The target is the molybdenum cofactor oxidoreductase dimerisation domain-containing protein from Nocardioides.

Target sequence: MMTDAGLPQPSGCQPLDPRVAIDTAVEAREGRMCVLRGTACVHDATVAIVEVSTDGGESWHEATLTGPNEPAGPVEWEHPWVPEAPGVHTLLARATDSRGRRHDVGRDRLRVSRA

Starting nanobody, numbered sequentially along the chain: QVQLVESGGGLVQAGGSLRLSCAVSGRTSSVYLAGWFRQAPGKEREFVATIFWNSGTALYADSVKGRFTISRDTAKNMVFLQMNSLKIEDTALYYCAVLPDPNRPYLVDPEEYDYWGQGTQVTVSS

Structure prediction before any mutation:
Amino acid sequence: MMTDAGLPQPSGCQPLDPRVAIDTAVEAREGRMCVLRGTACVHDATVAIVEVSTDGGESWHEATLTGPNEPAGPVEWEHPWVPEAPGVHTLLARATDSRGRRHDVGRDRLRVSRA
Amino acid sequence: QVQLVESGGGLVQAGGSLRLSCAVSGRTSSVYLAGWFRQAPGKEREFVATIFWNSGTALYADSVKGRFTISRDTAKNMVFLQMNSLKIEDTALYYCAVLPDPNRPYLVDPEEYDYWGQGTQVTVSS
Repeated sequence: MMTDAGLPQPSGCQPLDPRVAIDTAVEAREGRMCVLRGTACVHDATVAIVEVSTDGGESWHEATLTGPNEPAGPVEWEHPWVPEAPGVHTLLARATDSRGRRHDVGRDRLRVSRA
Repeated sequence: QVQLVESGGGLVQAGGSLRLSCAVSGRTSSVYLAGWFRQAPGKEREFVATIFWNSGTALYADSVKGRFTISRDTAKNMVFLQMNSLKIEDTALYYCAVLPDPNRPYLVDPEEYDYWGQGTQVTVSS
């Protein structure tokens, strides 16, 4: 464990990083495919599954893991999605690791343009 | 509610194989995880394997990785455990279990699972 003396962790997942992050720097339009992306960080296990919700947690879908999957490294994921309505959508993402532990939910909002 | 009935247990020699089945009935639309747990005499019930119902992604206890495979058939509402390379220490009563609540924090803990079968005995002899 890094001391509170302020030395940063090596590159990869930092101790205070969100366990799951969603990249909302994308454009989304009603009726057109949008590929949601993000990362999951677990320091002492691999990631078993990332699940994404585009409806505020009412339903969940498995994302595809798209890069290396190693403890303490960021694990990249993606989820293709076709928004069915314009407006602001609450996006959630969560990871379960290889030991069955559930990690904190990543949350963000994304505006979907009218078609 | 969800009801579970296991089958396929029996006596097998070490190094052998067995396939357990679990029929899931009732409100099957509420299944989030389905899994297998086991209990040997004098021991606590322990996690063996669990499968995410919709995706088919599986988790395994370290003691069974590479030897056991969990699977499910969502059309027939069945859960299976293929057990290969069986060892004497695999001897136990094997339970099928369902976790309906997708928001539980500990997915391999038997206390998080709401529905259980009666169990099927697996005995591995030398």

All structures and effects on binding here are computed rather than measured, and reflect how a structure prediction model judges the interface.

## Variant 1: P105R

Pro105, in the binder's CDR3, only grazes target Gly100, Arg101 and Arg102. With arginine in its place, predicted affinity rises, and this variant becomes the incumbent.

Arg105 forms a main-chain hydrogen bond with the backbone of target Arg102. Removing the rigid proline may let the loop settle against the target, and the positive side chain may also suit nearby target Asp104.

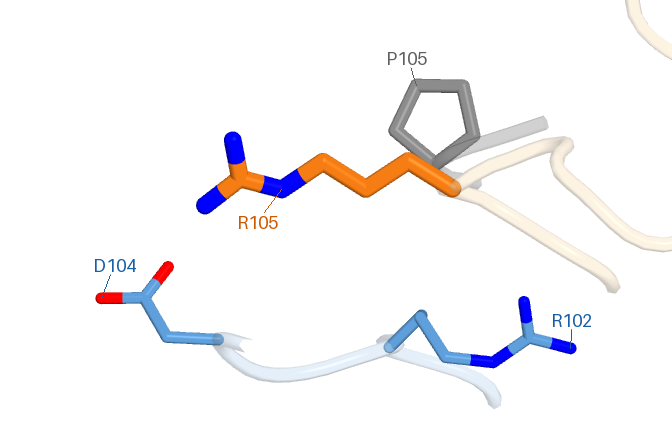
P105R with target Arg102 and Asp104, showing the old side chain in gray, the new one in orange and target residues in blue. These views use one predicted model apiece and draw its polar contacts as dashes; a bond that most other predictions lack is treated as absent in the text.

## Variant 2: Y32R and L59I

Tyr32 in CDR1 lies against target Glu51 and hydrogen-bonds to it, as well as to target Arg94 and Arg102. Leu59 in CDR2 rests on target Ser98. Replacing both makes predicted affinity fall sharply.

The model cannot place this binder reliably, so there are no new contacts to interpret. An arginine beside two target arginines could be repelled, but either replacement may be responsible.

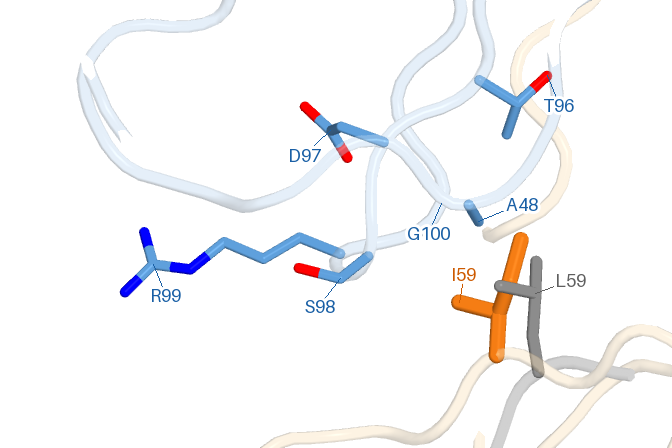
L59I beside target Ala48 and the stretch from Thr96 to Gly100.

## Variant 3: S55R

Ser55 in CDR2 hydrogen-bonds to target Glu62. When it becomes arginine, predicted affinity falls.

Arg55 leans against Glu62 without forming a hydrogen bond or salt bridge. Opposite charges need suitable geometry to pair well, and the short serine probably fits this distance better.

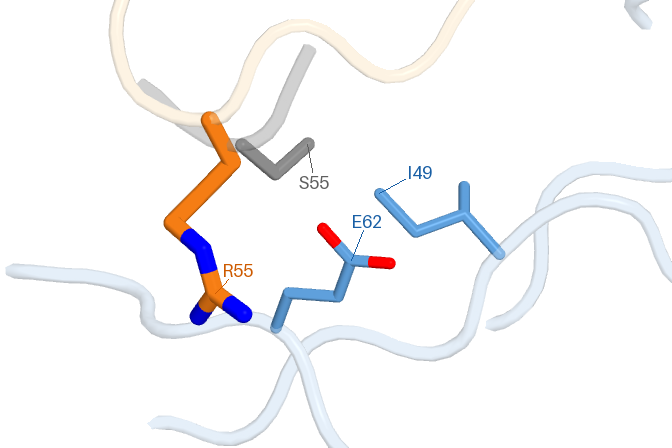
S55R with target Ile49 and Glu62.

## Variant 4: Y106L

Leucine replaces CDR3's Tyr106, which has only marginal contact with target Gly100. Predicted affinity is essentially unchanged, and the incumbent stays.

Leu106 settles against target Arg101, while binder Leu107 loses its contact with target Arg102. The gain and the loss may roughly cancel.

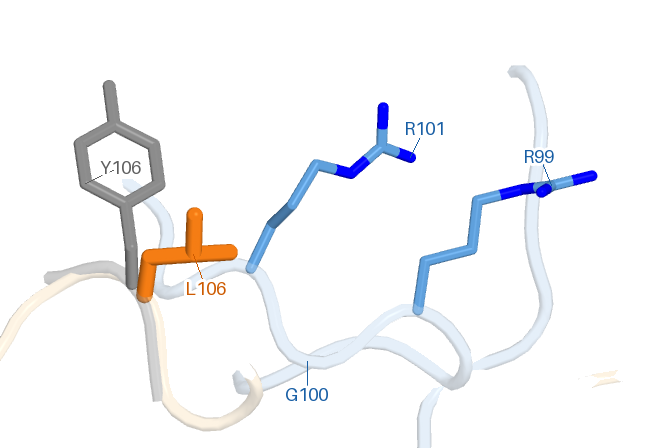
Y106L near target Arg99, Gly100 and Arg101.

## Variant 5: L107I

Leu107 in CDR3 sits against target Thr96 and Arg102, and its backbone hydrogen-bonds to that of target Gly100. Swapping it for its isomer isoleucine causes a fall in predicted affinity.

Ile107 keeps only the Thr96 contact, and the backbone bond between binder Arg105 and target Arg102 also disappears. Isoleucine branches right next to the main chain, which may distort the loop where it meets the target's backbone.

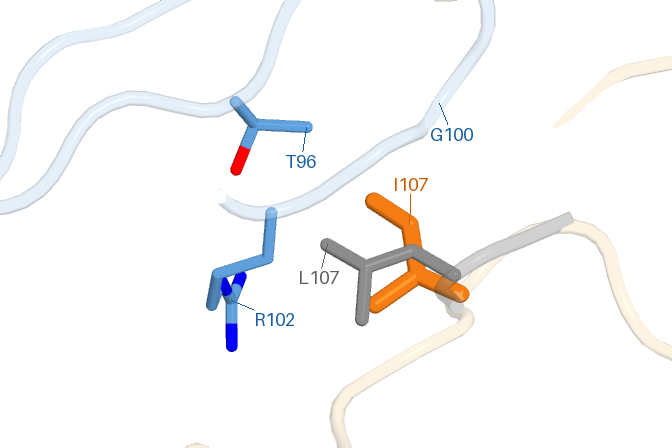
L107I with target Thr96, Gly100 and Arg102.

## Variant 6: Y32D and L59Q

Aspartate replaces binder Tyr32, the hydrogen-bond partner of target Glu51, Arg94 and Arg102, while glutamine replaces Leu59 next to target Ser98. Predicted affinity falls far below the incumbent's.

No dependable binding arrangement emerges. Aspartate is probably too short to reproduce tyrosine's bonds and could repel Glu51, while glutamine makes a hydrophobic position polar. Their effects cannot be separated here.

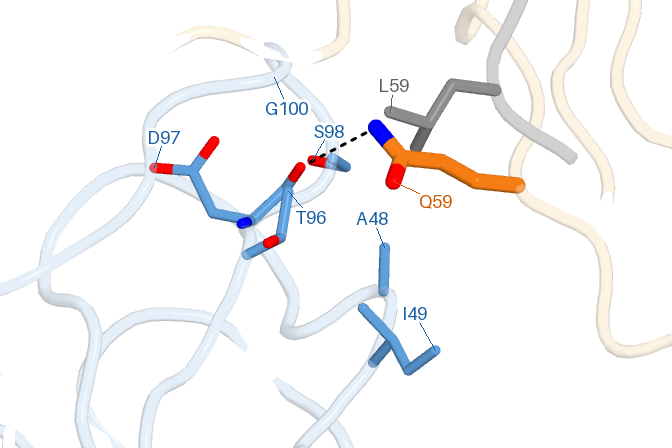
L59Q among target Ala48, Ile49, Thr96, Asp97, Ser98 and Gly100.

## Variant 7: Y32R and R105F

This pair changes binder Tyr32, which bonds to target Glu51, Arg94 and Arg102, and binder Arg105, whose main chain bonds to that same Arg102. The result is a large fall in predicted affinity.

The modelled complex is too uncertain to read. Loss of Tyr32 is common to all the steep falls so far, which makes it a suspect, though it has always come with another replacement.

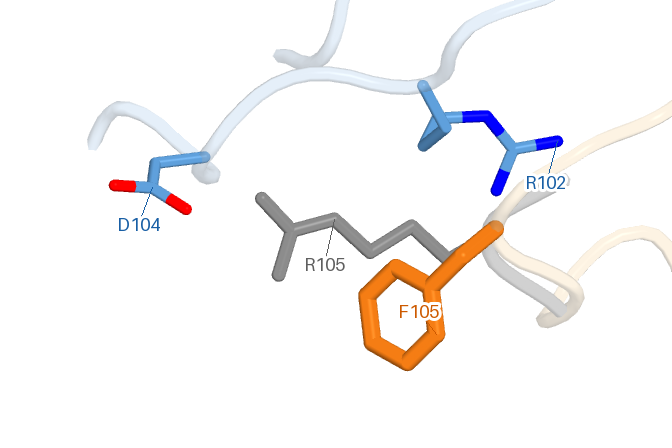
R105F beside target Arg102 and Asp104.

## Variant 8: Y32K and N103E

Binder Tyr32 and CDR3's Asn103 both hydrogen-bond to target Arg94, and the tyrosine also reaches target Glu51 and Arg102. With lysine and glutamate in their respective places, predicted affinity falls steeply.

The binder's position becomes uncertain. On paper, lysine could pair with Glu51 and glutamate with Arg94, but these charges apparently cannot stand in for the original shapes and hydrogen bonds.

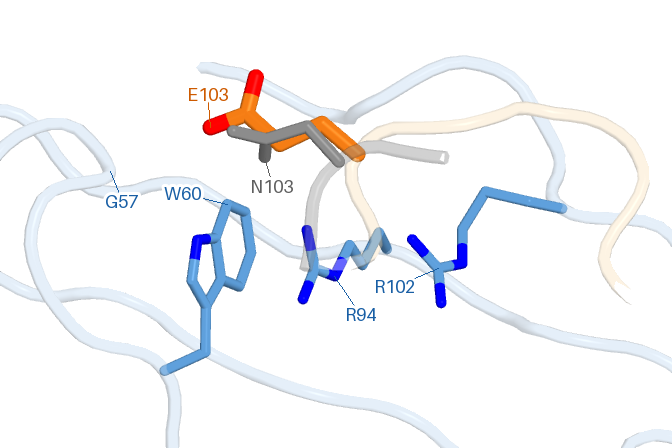
N103E with target Gly57, Trp60, Arg94 and Arg102.

## Variant 9: F52S and N103A

Phe52 in CDR2 covers target Ile49, and binder Asn103 hydrogen-bonds to target Arg94. Shrinking them to serine and alanine sends predicted affinity far down.

The model finds no convincing way to dock the variant. Losing the hydrophobic contact between the ring and Ile49 is a plausible cause, although the alanine may contribute too.

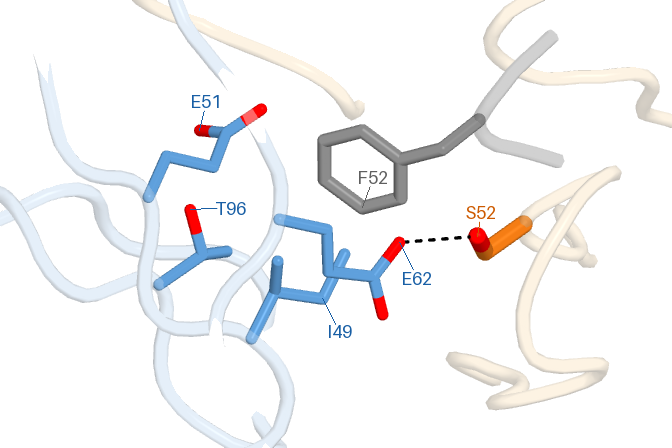
F52S with target Ile49, Glu51, Glu62 and Thr96.

## Variant 10: L59V

Binder Leu59, which rests on target Ser98, is shortened to valine. Predicted affinity falls.

Val59 only skims target Ala48 and the stretch from Asp97 to Gly100, and binder Arg105 loses its backbone bond to target Arg102. Leucine's extra reach probably fills this space and helps seat the rest of the binder.

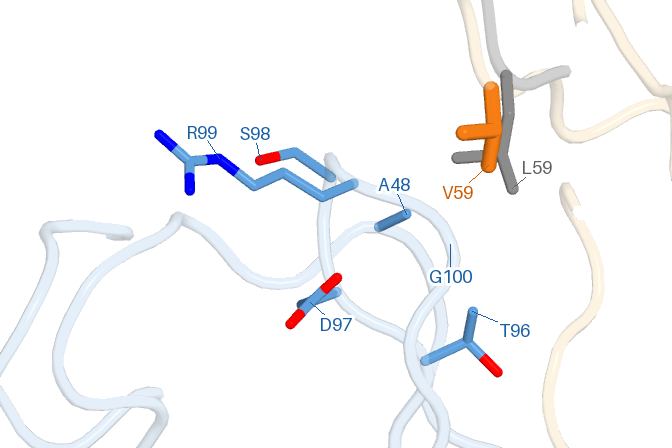
L59V facing target Ala48 and Thr96 through Gly100.

## Variant 11: R104Q

Arg104 in CDR3 is linked to target Arg102 by a backbone hydrogen bond. With glutamine here, predicted affinity falls.

Gln104 hardly reaches Arg102. Binder Tyr106 gains contact with target Arg101, while binder Leu107 loses contact with target Arg102. This pattern suggests a shift in CDR3, whose shape Arg104 may help maintain.

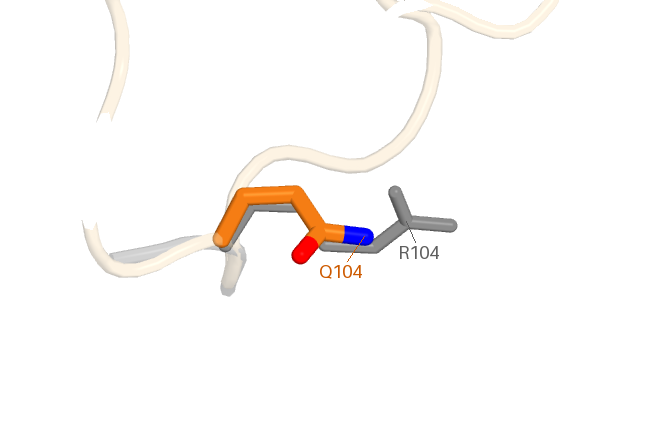
R104Q, with no target residue close enough to be drawn.

## Variant 12: L59E

Glutamate alone replaces binder Leu59 at its contact with target Ser98. The fall in predicted affinity is large.

There is no trustworthy complex to inspect, but one replacement is enough to cause the loss. A carboxylate is costly to shield from water and might be repelled by nearby target Asp97. Together with the valine result, this suggests a need for both hydrophobicity and length.

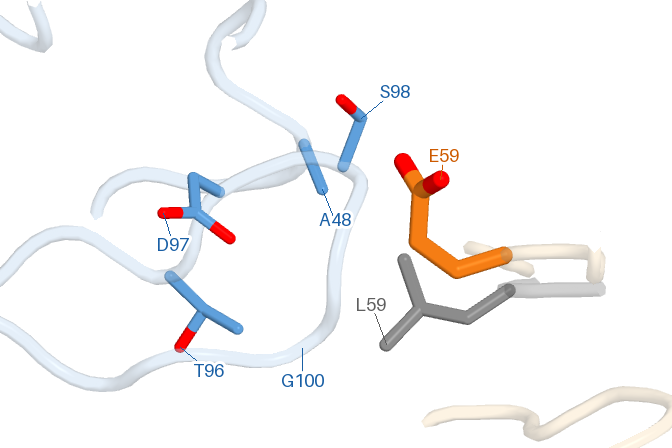
L59E near target Ala48, Thr96, Asp97, Ser98 and Gly100.

## Variant 13: V108Q

Val108 in CDR3 brushes target Arg99 and Gly100. Lengthening it to glutamine makes predicted affinity fall.

Gln108 hydrogen-bonds to the backbone of target Ser98 and presses against Arg99 and Gly100, but binder Leu107 comes away from target Arg102. That loss is tolerated in variant 4, so the contacts do not fully explain the result.

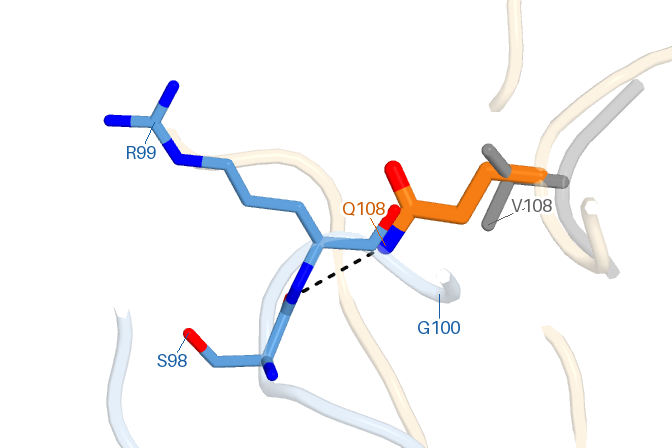
V108Q with target Ser98, Arg99 and Gly100.

## Variant 14: R105Y

Tyrosine takes the place of binder Arg105, which shares a main-chain hydrogen bond with target Arg102. Predicted affinity falls, leaving P105R as the only replacement carried forward so far.

Tyr105 lies against Arg102, but the backbone bond is gone. Simply avoiding proline thus seems insufficient, and arginine's flexibility or its charge near target Asp104 probably helps position the loop.

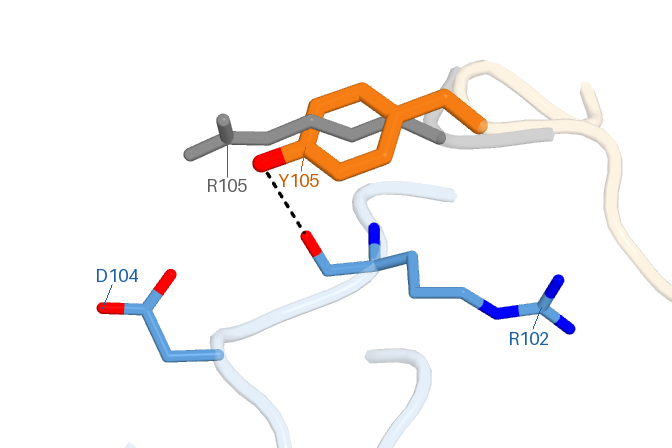
R105Y next to target Arg102 and Asp104.

## Variant 15: T57V and L107F

Thr57 in CDR2 touches target Ile49 and hydrogen-bonds to target Glu62. Binder Leu107 contacts target Thr96 and Arg102 and shares a backbone bond with target Gly100. With valine and phenylalanine installed, predicted affinity rises, and both pass into the new incumbent.

Val57 meets target Ala48. Phe107 retains all of leucine's interactions and also lies against Gly100, where the absence of a side chain may leave room for a flat ring. Meanwhile, target Glu62 loses its hydrogen bonds to binder positions 55 and 57, and target Arg94 loses those to binder Pro102 and Asn103. Better hydrophobic fit seems to outweigh these losses, though neither replacement can be credited alone.

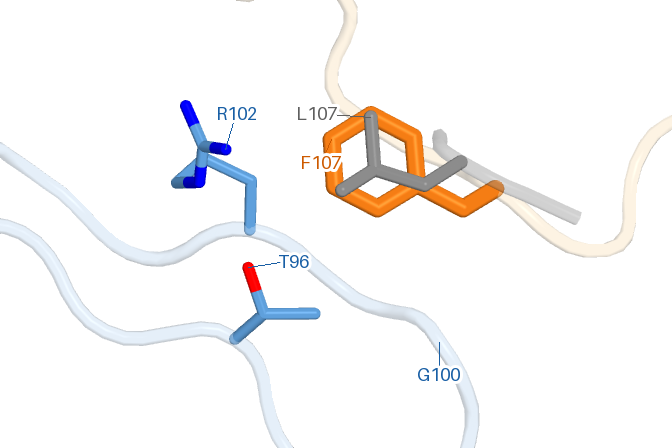
L107F with target Thr96, Gly100 and Arg102.

## Variant 16: V108Q beside Phe107

In the new incumbent, Val108 still makes only glancing contact with target Arg99 and Gly100. It is changed to glutamine, and predicted affinity falls.

This time Gln108 rests on Arg99 and hydrogen-bonds to its backbone, while binder Arg105 gains contact with target Arg102. These gains do not explain the outcome. In both backgrounds, compact valine may support the loop better than flexible, polar glutamine.

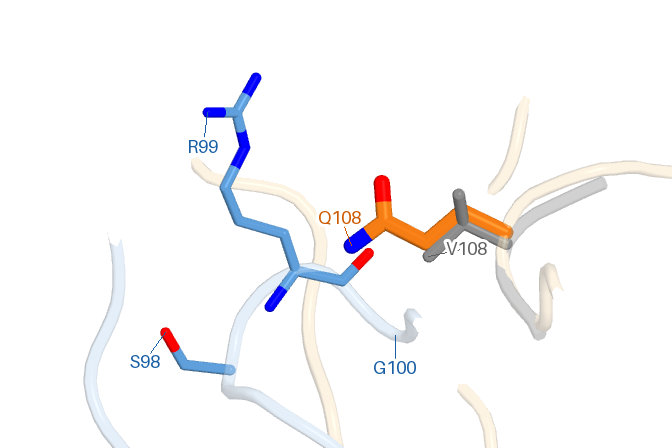
V108Q alongside target Ser98, Arg99 and Gly100.

## Variant 17: Y32L

Binder Tyr32 now hydrogen-bonds to target Glu51 and Arg102 and still lies against Glu51. When leucine replaces it, predicted affinity falls sharply.

The model no longer settles on a reliable complex. This variant isolates position 32, which the earlier pairs do not. Leucine has neither the ring nor the hydroxyl, so it probably cannot bridge the oppositely charged target residues.

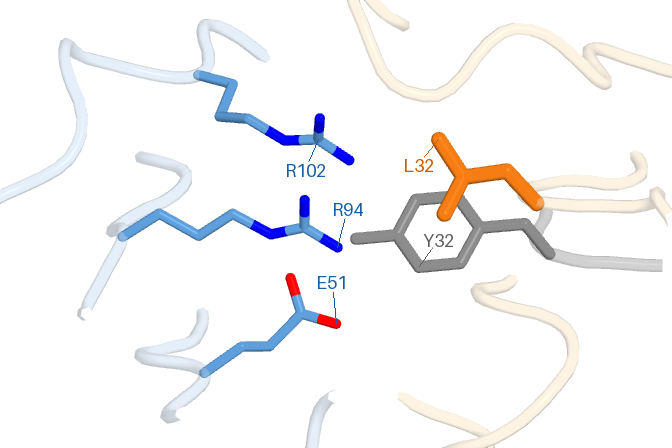
Y32L with target Glu51, Arg94 and Arg102.

## Variant 18: P102D

The binder's Pro102, in CDR3, makes a backbone hydrogen bond to the target's Arg102. With aspartate in its place, predicted affinity rises, and the replacement is kept.

Asp102 makes the same bond, so its direct contacts do not account for the gain. A negative charge may suit the neighbourhood of target Arg94 and Arg102, or removing proline may relax the loop.

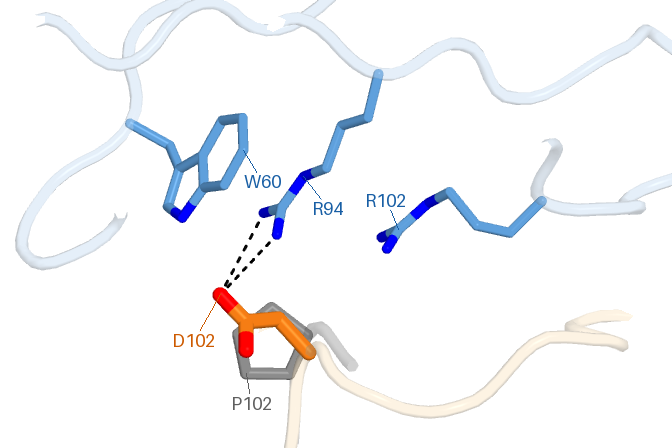
P102D near target Trp60, Arg94 and Arg102.

## What the predictions favor

The best design overall is variant 18, which carries T57V, P102D, P105R and L107F. Its interface is modelled with confidence, and its predicted affinity is far above that of the starting nanobody.

Final sequence: QVQLVESGGGLVQAGGSLRLSCAVSGRTSSVYLAGWFRQAPGKEREFVATIFWNSGVALYADSVKGRFTISRDTAKNMVFLQMNSLKIEDTALYYCAVLPDDNRRYFVDPEEYDYWGQGTQVTVSS

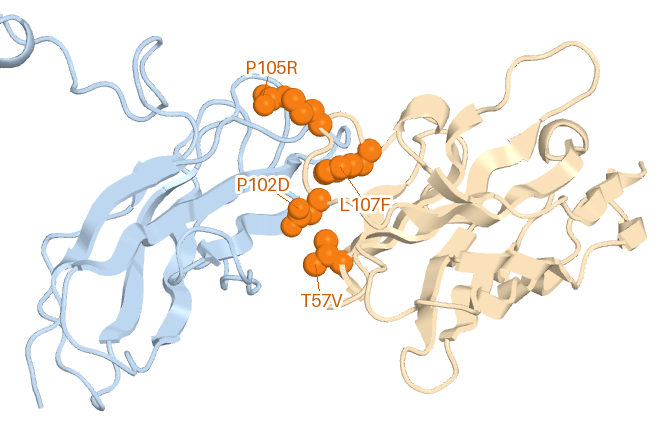
The whole final complex, with the target in pale blue, the binder in pale orange and the side chains that differ from the start as orange spheres.

In CDR1, the predictions favor tyrosine at position 32, bridging target Glu51 and Arg102. In CDR2 they favor a hydrophobic face: Phe52 over target Ile49 and Thr96, Val57 against target Ala48 and Ile49, and Leu59 reaching target Ser98. Small Ser55 fits beside target Glu62.

In CDR3 they favor backbone hydrogen bonds along the target loop containing Gly100 and Arg102. Binder Phe107 bonds to Gly100 and covers it, along with target Thr96 and Arg102, although its benefit is seen only together with Val57. Binder Asp102 and Arg105 both bond to target Arg102, and in the final model Arg105 also forms a salt bridge with target Asp104. Binder Arg104 and Val108 are each preferred to glutamine.

Above all, the predictions argue against replacing binder Tyr32 or putting a negative charge at position 59. They also disfavor valine at 59, arginine at 55, tyrosine at 105, isoleucine at 107, and shrinking Phe52 and Asn103 together. Extra hydrogen bonds alone do not ensure higher predicted affinity: the favored designs keep the hydrophobic face filled and the CDR3 backbone paired with the target loop.